# Editing a nanobody against a TlpA family protein disulfide reductase

The target is a TlpA family protein disulfide reductase from Gemmatimonadota.

Target sequence: MTGRRFALAVVLWSAVACARSDAPPTEVAVGKPIPPYAATTLEGKAASIADQKGKVVLLNVWATWCAPCREEIPYLQSLYDQHAANGLEVIGVSVDASGSEATIRDFRTDFGMRYPIWLDPDERVQTLYMALGVPASYLIDREGVLRWKHLGTVRATDTSFTKALGEALGAPLN

Starting nanobody, numbered sequentially along the chain: DVQLQASGGGSVQAGGSLRLSCVASQNVSDFLSVGWYRQVPGSQRERVALIIRDQTGIAGSVEGRFTISRDNAKNSIYLQMNNLKPEDSAVYYCRAMGEDIYWGQGTQVTVSS

This is the structural model for those sequences.
């Protein structure tokens, strides 16, 4: 009586969720997915970067008191006018203090901003996206991957920007 | 609960210097960002200086005159203010952001001509 076959213990792989998503929540690097971000629009609606999948997003962090931000608005508006039909979204994230909504609406009218405005009076976008000042801009492709970022004004003469935008849209900006 | 205690304000003549201090009730390295803000009555609060992780940003209006620093051993955030001008007169607030946003109670800086 020697020959007890022990059934091979089937090691059930515990489907342990080893995905502790404690990866740096504020890592903002070209070629990486942009961190999740949500805000309220100037019209009082919930909005998020995730809702923009399928579009190329130029996210611009600005404020009404920011003189360099005012200087770049005509260019940002022209990009929106020229490329919205090809899937460009331009989003102005205002970091003006709470209670500034009327000032922001007046500013929008005075400077001809027709692209969406999101409100961030707590400046969460600046901490999350490493925006050490304003203006700051982030170009996000249709898959939510960051393709270009800049602290300072966005300029038509910045060939790194115009190349990144054309690549993200799927056509040169000629 | 997180508390921030700001101090070091006062009156100074134009061209003078002040150092503001902000002591946190927990490790200051646990915050995602820390900064200094200022406000003049009737105006929006202005960000003066910011640290996010190990990177610093200084507002253009004070660039070259103000410096932000952090001392993790003392749980403190500092604003060194040099070559002060009358337009720098304001209440200065420290702020920290982690899971929530925390503000100090402000310290008055008054710069006379």

Every structure and outcome here is computed rather than measured, with binding predicted from a model's score for the interface.

## 1. Thr56Val

Thr56Val, in the binder's CDR2, is predicted to be tolerated, with essentially no change. Threonine only grazes the target's Leu132, and so does valine. Swapping a hydroxyl for a methyl group probably matters little this far out on the interface. The starting design remains the parent sequence.

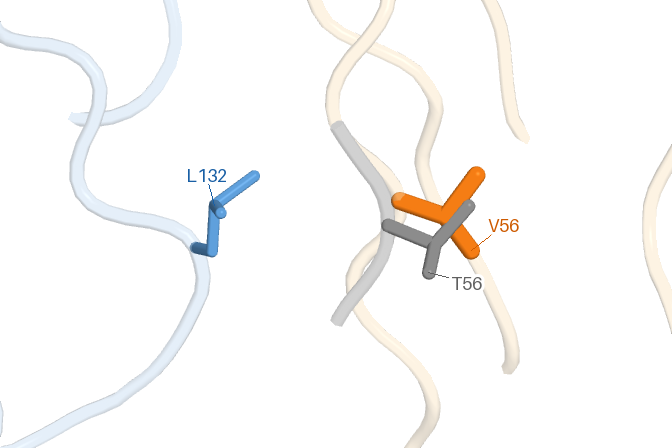
Thr56Val beside target Leu132, with the old side chain in gray, the new one in orange and target residues in blue. Only one of the repeated predictions is pictured each time, with dashes for its possible hydrogen bonds; the text follows the consensus of the predictions, so the two can differ.

## 2. Ile52Lys and Gly57Ser

Ile52Lys with Gly57Ser, both in CDR2, gives a much poorer predicted binder. In the parent, Ile52 rests against the target's Thr127, Met130 and Leu132, while Gly57 just brushes Leu132. The model cannot place the variant with confidence, so there are no new contacts to read. A charge on this largely nonpolar patch is a plausible cause, though the serine may contribute.

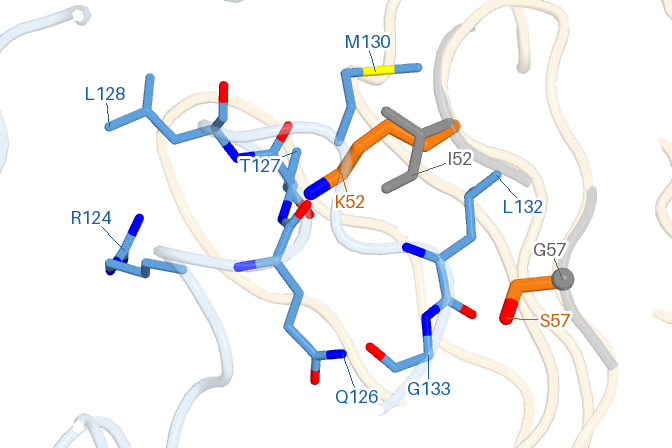
Ile52Lys and Gly57Ser laid onto the parent's pose, near target Thr127, Met130 and Leu132.

## 3. Ile52Gln and Thr56Asp

With Ile52Gln and Thr56Asp, the nanobody is far less likely to bind, by the model. Again no reliable pose emerges. Glutamine would bring a polar amide to the patch that Ile52 covers, and aspartate a charge to the edge of target Leu132. Either could hurt, but the shared loss of Ile52 in this variant and the previous one makes it the main suspect.

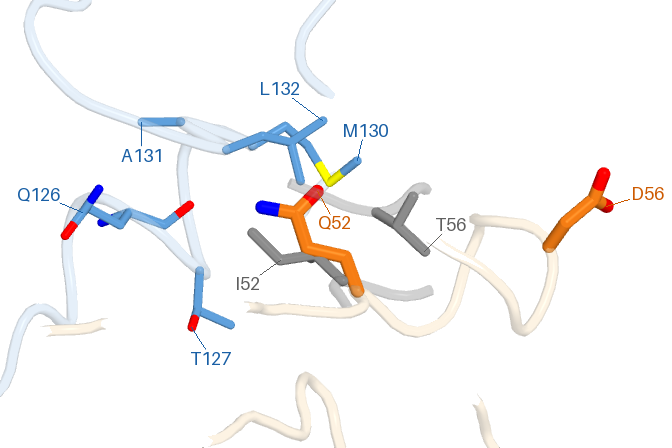
Ile52Gln and Thr56Asp overlaid on the parent's pose, with target Thr127, Met130 and Leu132.

## 4. Arg53Phe

The CDR2 edit Arg53Phe is a predicted loss. Arginine hydrogen-bonds to target Thr26, backbone included, and lies against Thr26 and Met130. Phenylalanine cannot make those bonds and settles instead on the target's Asp22, Ala23 and Pro25, while the binder's Ile52 loses touch with Thr127. The ring's new packing apparently does not repay what is given up.

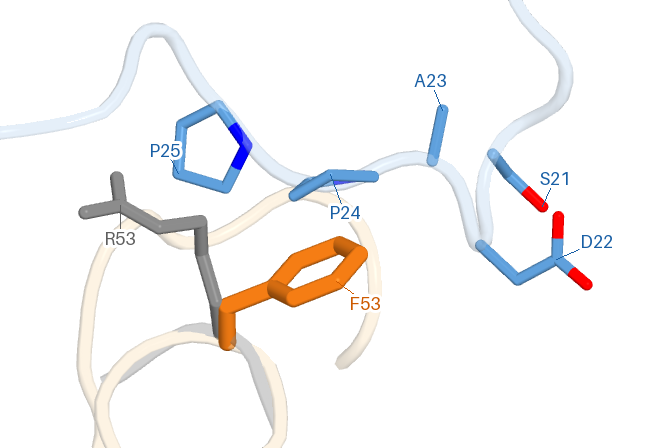
Arg53Phe near target Asp22, Ala23 and Pro25, with the old binder laid onto the new pose.

## 5. Arg95His

Arg95His, at the base of CDR3, is predicted to be severely damaging. Arginine reaches the backbone of target Asp122 with a hydrogen bond, whereas histidine makes no lasting contact. The binder's Gln44 also loses its bond to target Trp65. Histidine is shorter and mostly uncharged, so it likely offers neither the reach nor the charge that suits the acidic Asp122 and Glu123.

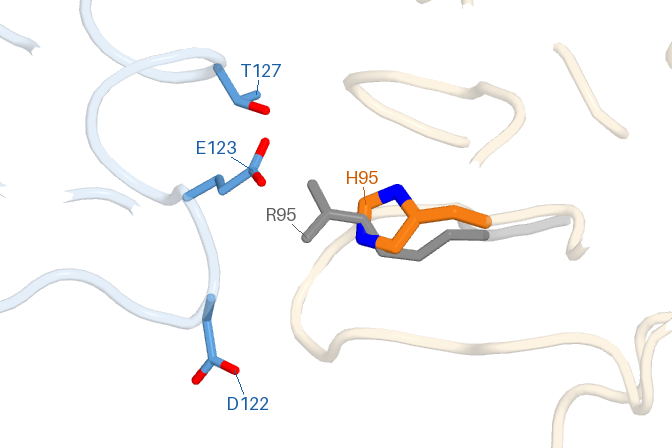
Arg95His with target Asp122, Glu123 and Thr127.

## 6. Arg53Glu and Thr56Asn

The variant carrying Arg53Glu and Thr56Asn is inferior by the score. Glutamate keeps the packing against target Met130 but loses every contact with Thr26. Asparagine skims Leu132 just as threonine did. The edits are not separated, but phenylalanine at 53 also gave up Thr26, which suggests that this link is worth keeping.

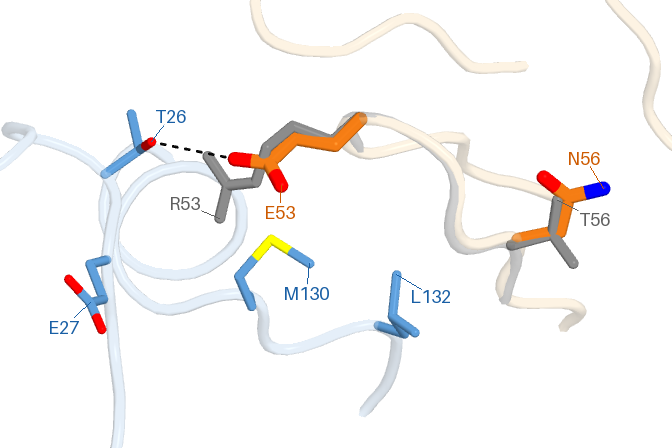
Arg53Glu and Thr56Asn near target Thr26, Glu27, Met130 and Leu132.

## 7. Ile101Ala

Ile101Ala in CDR3 brings a large predicted loss. Isoleucine lies against the target's Asp122 and Arg124, and alanine reaches only Asp122. Elsewhere, the binder's Gln44 lets go of Trp65, and its Arg53 of the Thr26 backbone. Even charged residues have nonpolar carbons to pack against, and a lone methyl group is probably too small to cover them.

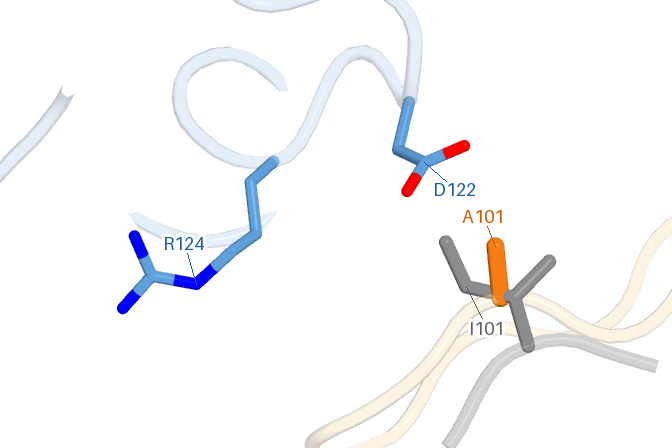
Ile101Ala beside target Asp122 and Arg124.

## 8. Met97Glu

Met97Glu in CDR3 makes a better predicted binder. Methionine simply packs against the target's Arg124 and Thr127. Glutamate stays against Thr127, hydrogen-bonds to it, and forms a salt bridge with Arg124. The likely advantage is a carboxylate that suits both of these helix residues. The bond from binder Gln44 to Trp65 disappears here too, so losing it need not spoil a design. This variant becomes the parent sequence.

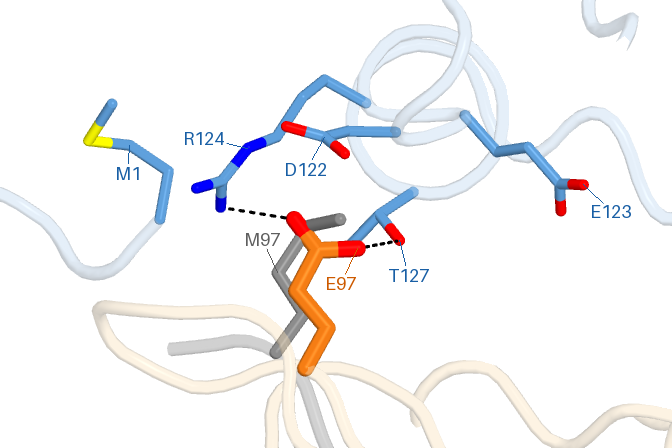
Met97Glu with target Arg124, Thr127 and nearby residues.

## 9. Ser33Arg and Glu97Met

Combining Ser33Arg in CDR1 with the reversion Glu97Met is predicted to be damaging. Arg33 keeps serine's hydrogen bond to target Thr127, packs against it, and adds a salt bridge and a backbone hydrogen bond with Glu123. The binder's Arg95 also pairs with Glu123. Met97, however, only packs on Thr127, without the hydrogen bond or the bridge to Arg124. The new bonds evidently do not offset the reversion, and Arg33 alone remains untested.

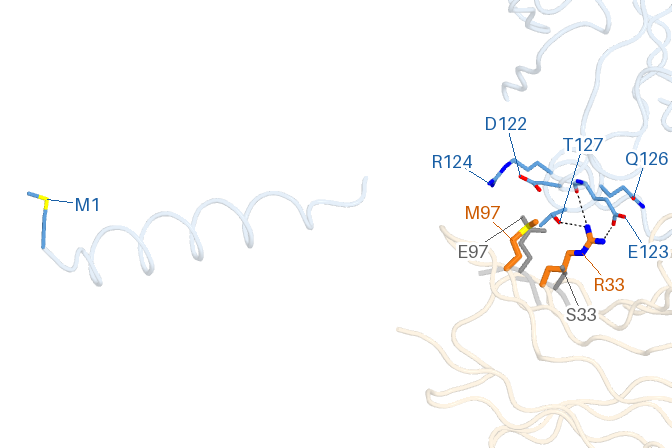
Ser33Arg and Glu97Met near target Glu123, Arg124 and Thr127.

## 10. Ile52Leu

Ile52Leu leaves the nanobody less likely to bind, by the model. Leucine touches the same target residues, Thr127, Met130 and Leu132, but its neighbors in the binder lose contacts: Ser33 its hydrogen bond to Thr127, Arg53 its packing with Pro25, and Gln55 its packing with Met130. Moving the side chain's branch point may disturb the local fit, so hydrophobicity alone seems insufficient.

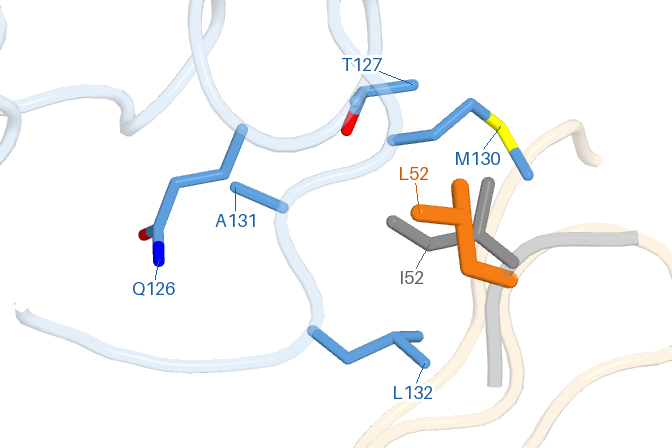
Ile52Leu against target Thr127, Met130 and Leu132.

## 11. Asp100Thr and Ile101Gln

The CDR3 pair Asp100Thr and Ile101Gln is markedly inferior by the score. Asp100 has only a glancing contact with target Arg124, and threonine has no steady one. Gln101 stays against Asp122 and hydrogen-bonds to its backbone, but leaves Arg124. Elsewhere in the binder, Arg95 gains a salt bridge to Glu123 and Ser33 loses its bond to Thr127. As with Ile101Ala, lost packing on Arg124 is a plausible cause, though the second edit leaves this uncertain.

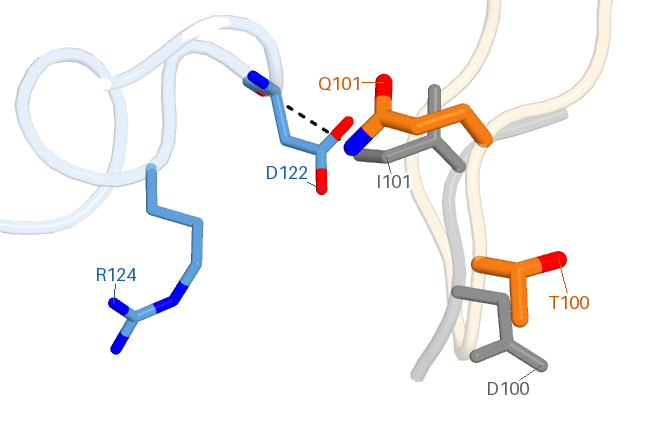
Asp100Thr and Ile101Gln beside target Asp122 and Arg124.

## 12. Asp100Leu

Asp100Leu is neutral in the prediction, and the parent sequence stays as it is. The faint contact with target Arg124 vanishes, and leucine finds no stable replacement. Since the charge can go at no apparent cost, position 101 looks the likelier source of the previous variant's loss.

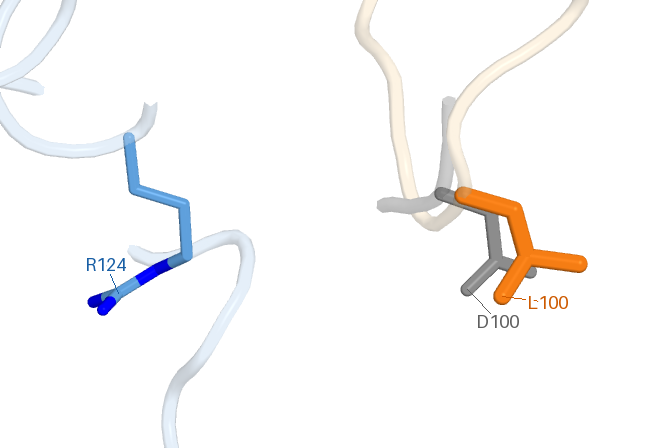
Asp100Leu near target Arg124.

## 13. Arg95Pro and Gly98Ser

Arg95Pro together with Gly98Ser, both in CDR3, yields a far poorer predicted binder. The model finds no trustworthy placement for it. Proline cannot supply arginine's hydrogen bond to the target's Asp122 backbone, and it may distort the base of the loop. Gly98 only brushes Arg124 in the parent. The result with Arg95His points toward position 95, without clearing the serine.

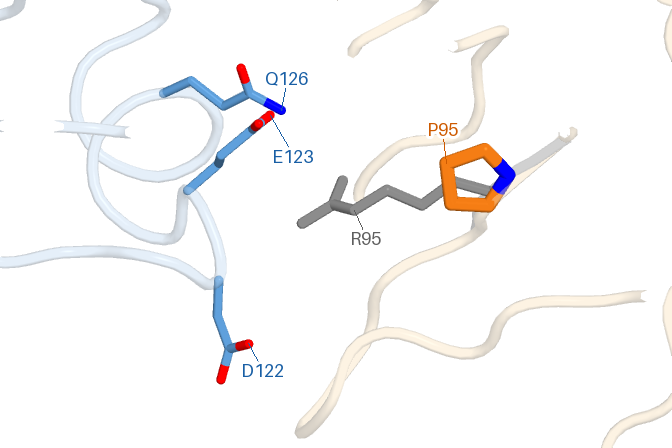
Arg95Pro laid onto the parent's pose, near target Asp122, Glu123 and Gln126.

## 14. Leu32Trp and Gly98Thr

Leu32Trp in CDR1 with Gly98Thr in CDR3 is a predicted gain. Leucine lies against target Thr127, whereas the larger tryptophan packs along the loop residues Asp22, Ala23 and Pro24 and hydrogen-bonds to the Asp22 backbone. Where Gly98 merely grazed Arg124, Thr98 makes a backbone hydrogen bond to it.

The binder's Glu99 adds a similar bond, Glu97 now packs against Arg124, and Gln44 regains Trp65, although Arg53 leaves Pro25. The broader loop contact and the tighter hold on Arg124 could each explain the result. Both edits pass into the parent sequence.

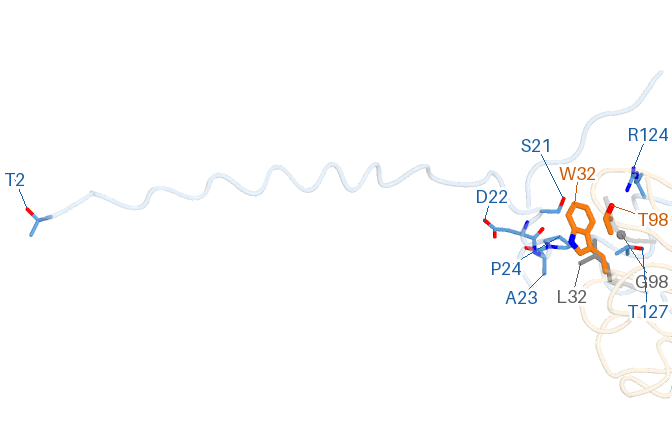
Leu32Trp and Gly98Thr with target Asp22, Ala23, Pro24 and Arg124.

## 15. Ile52Leu and Arg53Tyr

By the score, Ile52Leu plus Arg53Tyr is inferior to the new parent. Leucine again covers isoleucine's patch. In this parent, Arg53 hydrogen-bonds to the target's Pro24 backbone and packs against Thr26 and Met130. Tyrosine touches Pro24 and Met130 but has neither the bond nor the Thr26 contact. The binder's Trp32 picks up Thr127, while Ser33 and Gln44 lose their bonds to Thr127 and Trp65. Leucine was already unfavorable alone, so tyrosine's share is unclear.

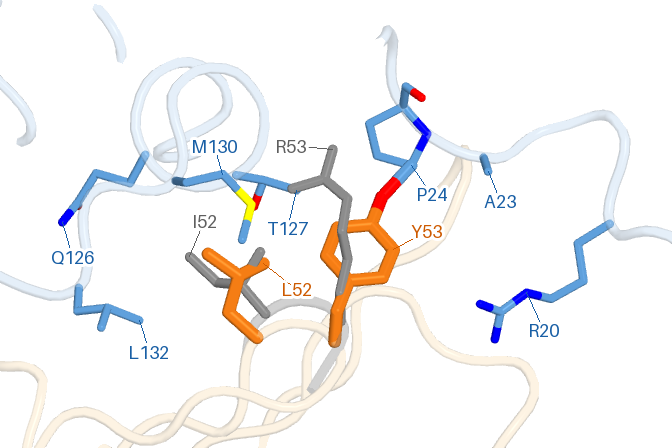
Ile52Leu and Arg53Tyr near target Pro24, Thr127, Met130 and Leu132.

## 16. Thr98Ser

Thr98Ser is predicted to be tolerated, with no real gain or loss. Serine keeps the backbone hydrogen bond to target Arg124, so threonine's extra methyl group appears dispensable. This also makes serine a less likely culprit in variant 13. The parent sequence retains Thr98.

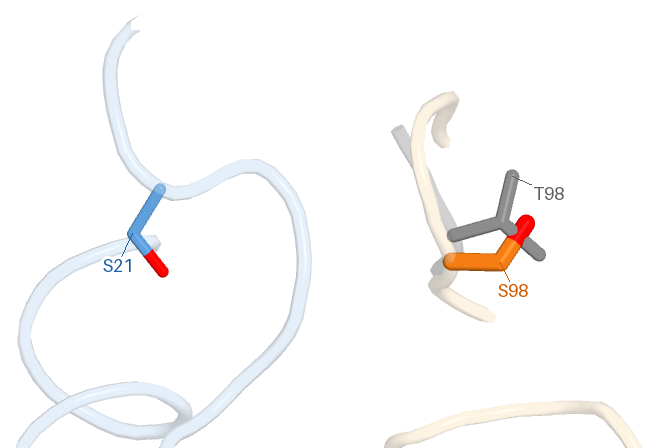
Thr98Ser with target Ser21.

## 17. Val34Leu and Leu50Val

Val34Leu in CDR1 and Leu50Val in CDR2 are together predicted to be advantageous. Neither residue at 34 has a sustained target contact, so any effect there is presumably indirect. Leu50 only skims the target's Gln126 and Leu132, whereas the smaller valine packs against Leu132. The binder's Arg47 also trades its hydrogen bond with Gln126 for one with the Ala131 backbone. A closer fit against this loop may be responsible, but neither edit is tested alone. Both join the parent sequence.

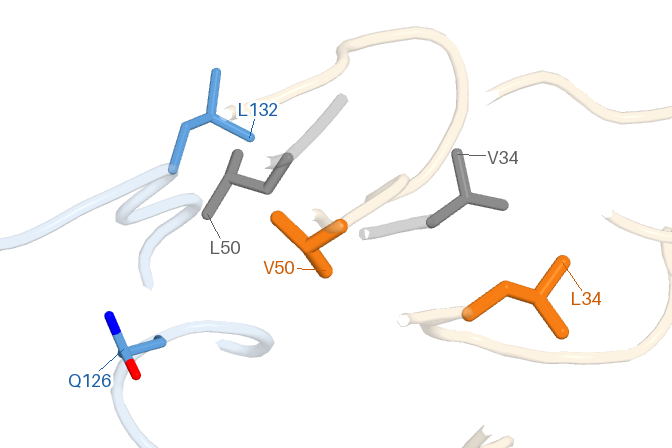
Val34Leu and Leu50Val, with target Gln126 and Leu132.

## 18. Ile52Val

Ile52Val gives a poorer predicted binder. Valine still meets the target's Thr127, Met130 and Leu132, but the binder's Ser33 no longer packs against Thr127, nor Gln55 against Leu132. Arg47 and Val50 gain contacts with Gln126 instead. Valine branches like isoleucine but is a carbon smaller, and leucine has the same size but branches differently, so this site seems to need both features. Ile52 stays.

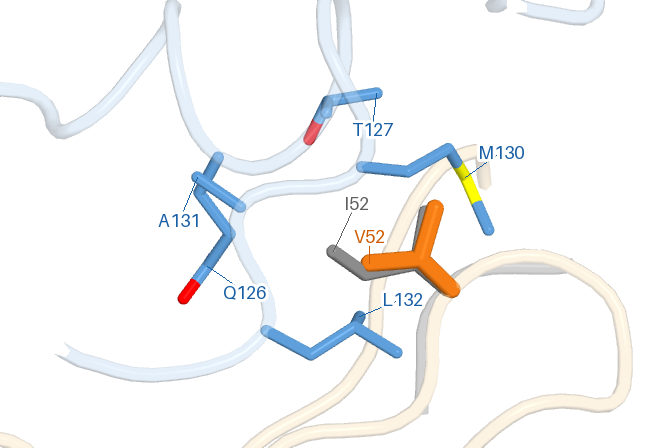
Ile52Val against target Thr127, Met130 and Leu132.

## What this target wants from a binder

The best design is variant 17, which carries Leu32Trp, Val34Leu, Leu50Val, Met97Glu and Gly98Thr. It is a far better predicted binder than the starting nanobody, and the model is confident in its interface.

Final sequence: DVQLQASGGGSVQAGGSLRLSCVASQNVSDFWSLGWYRQVPGSQRERVAVIIRDQTGIAGSVEGRFTISRDNAKNSIYLQMNNLKPEDSAVYYCRAETEDIYWGQGTQVTVSS

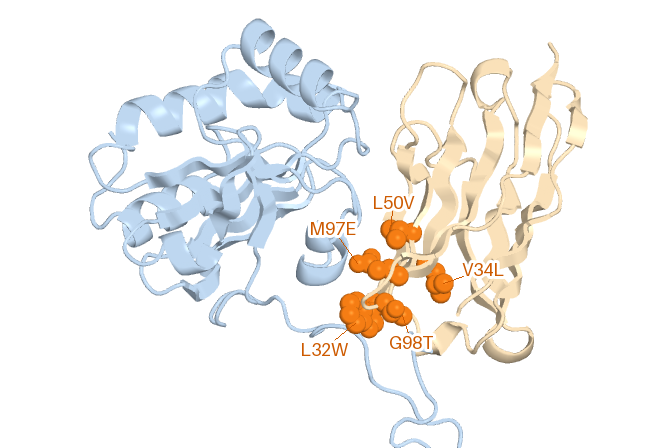
The final complex, with the target in pale blue, the binder in pale orange and side chains that differ from the start as orange spheres.

Around the target's Asp122 to Thr127, the predictions favor matched charges backed by packing. The binder's Glu97 pairs with Arg124 and hydrogen-bonds to Thr127, the long Arg95 reaches the Asp122 backbone, and the bulky, nonpolar Ile101 covers Asp122 and Arg124. Positions 98 and 99 add backbone bonds to Arg124, with threonine or serine serving at 98.

On the patch formed by target Thr127, Met130 and Leu132, the predictions favor isoleucine at binder position 52 over every alternative tried. Val50 packs beside it, with support only as a pair with Leu34. Toward the target's Ala23 to Thr26 loop, they favor Arg53 for its reach and hydrogen bonding, and the broad ring of Trp32, which was tested only with an edit at 98.

The binder's framework contributes as well, with Tyr37 and Arg47 holding target Glu123, and Gln44 bonding to Trp65, Asp96 and Ala97. These positions were never edited, so their importance is untested.

The predictions argue against polar or reshaped side chains at binder position 52, aromatic or acidic ones at 53, replacing Arg95, and a small or polar residue at 101. The peripheral positions 56 and 100 accept the single edits tried, with no predicted gain. Extra hydrogen bonds and salt bridges are not enough when they come at the expense of the contacts with target Arg124.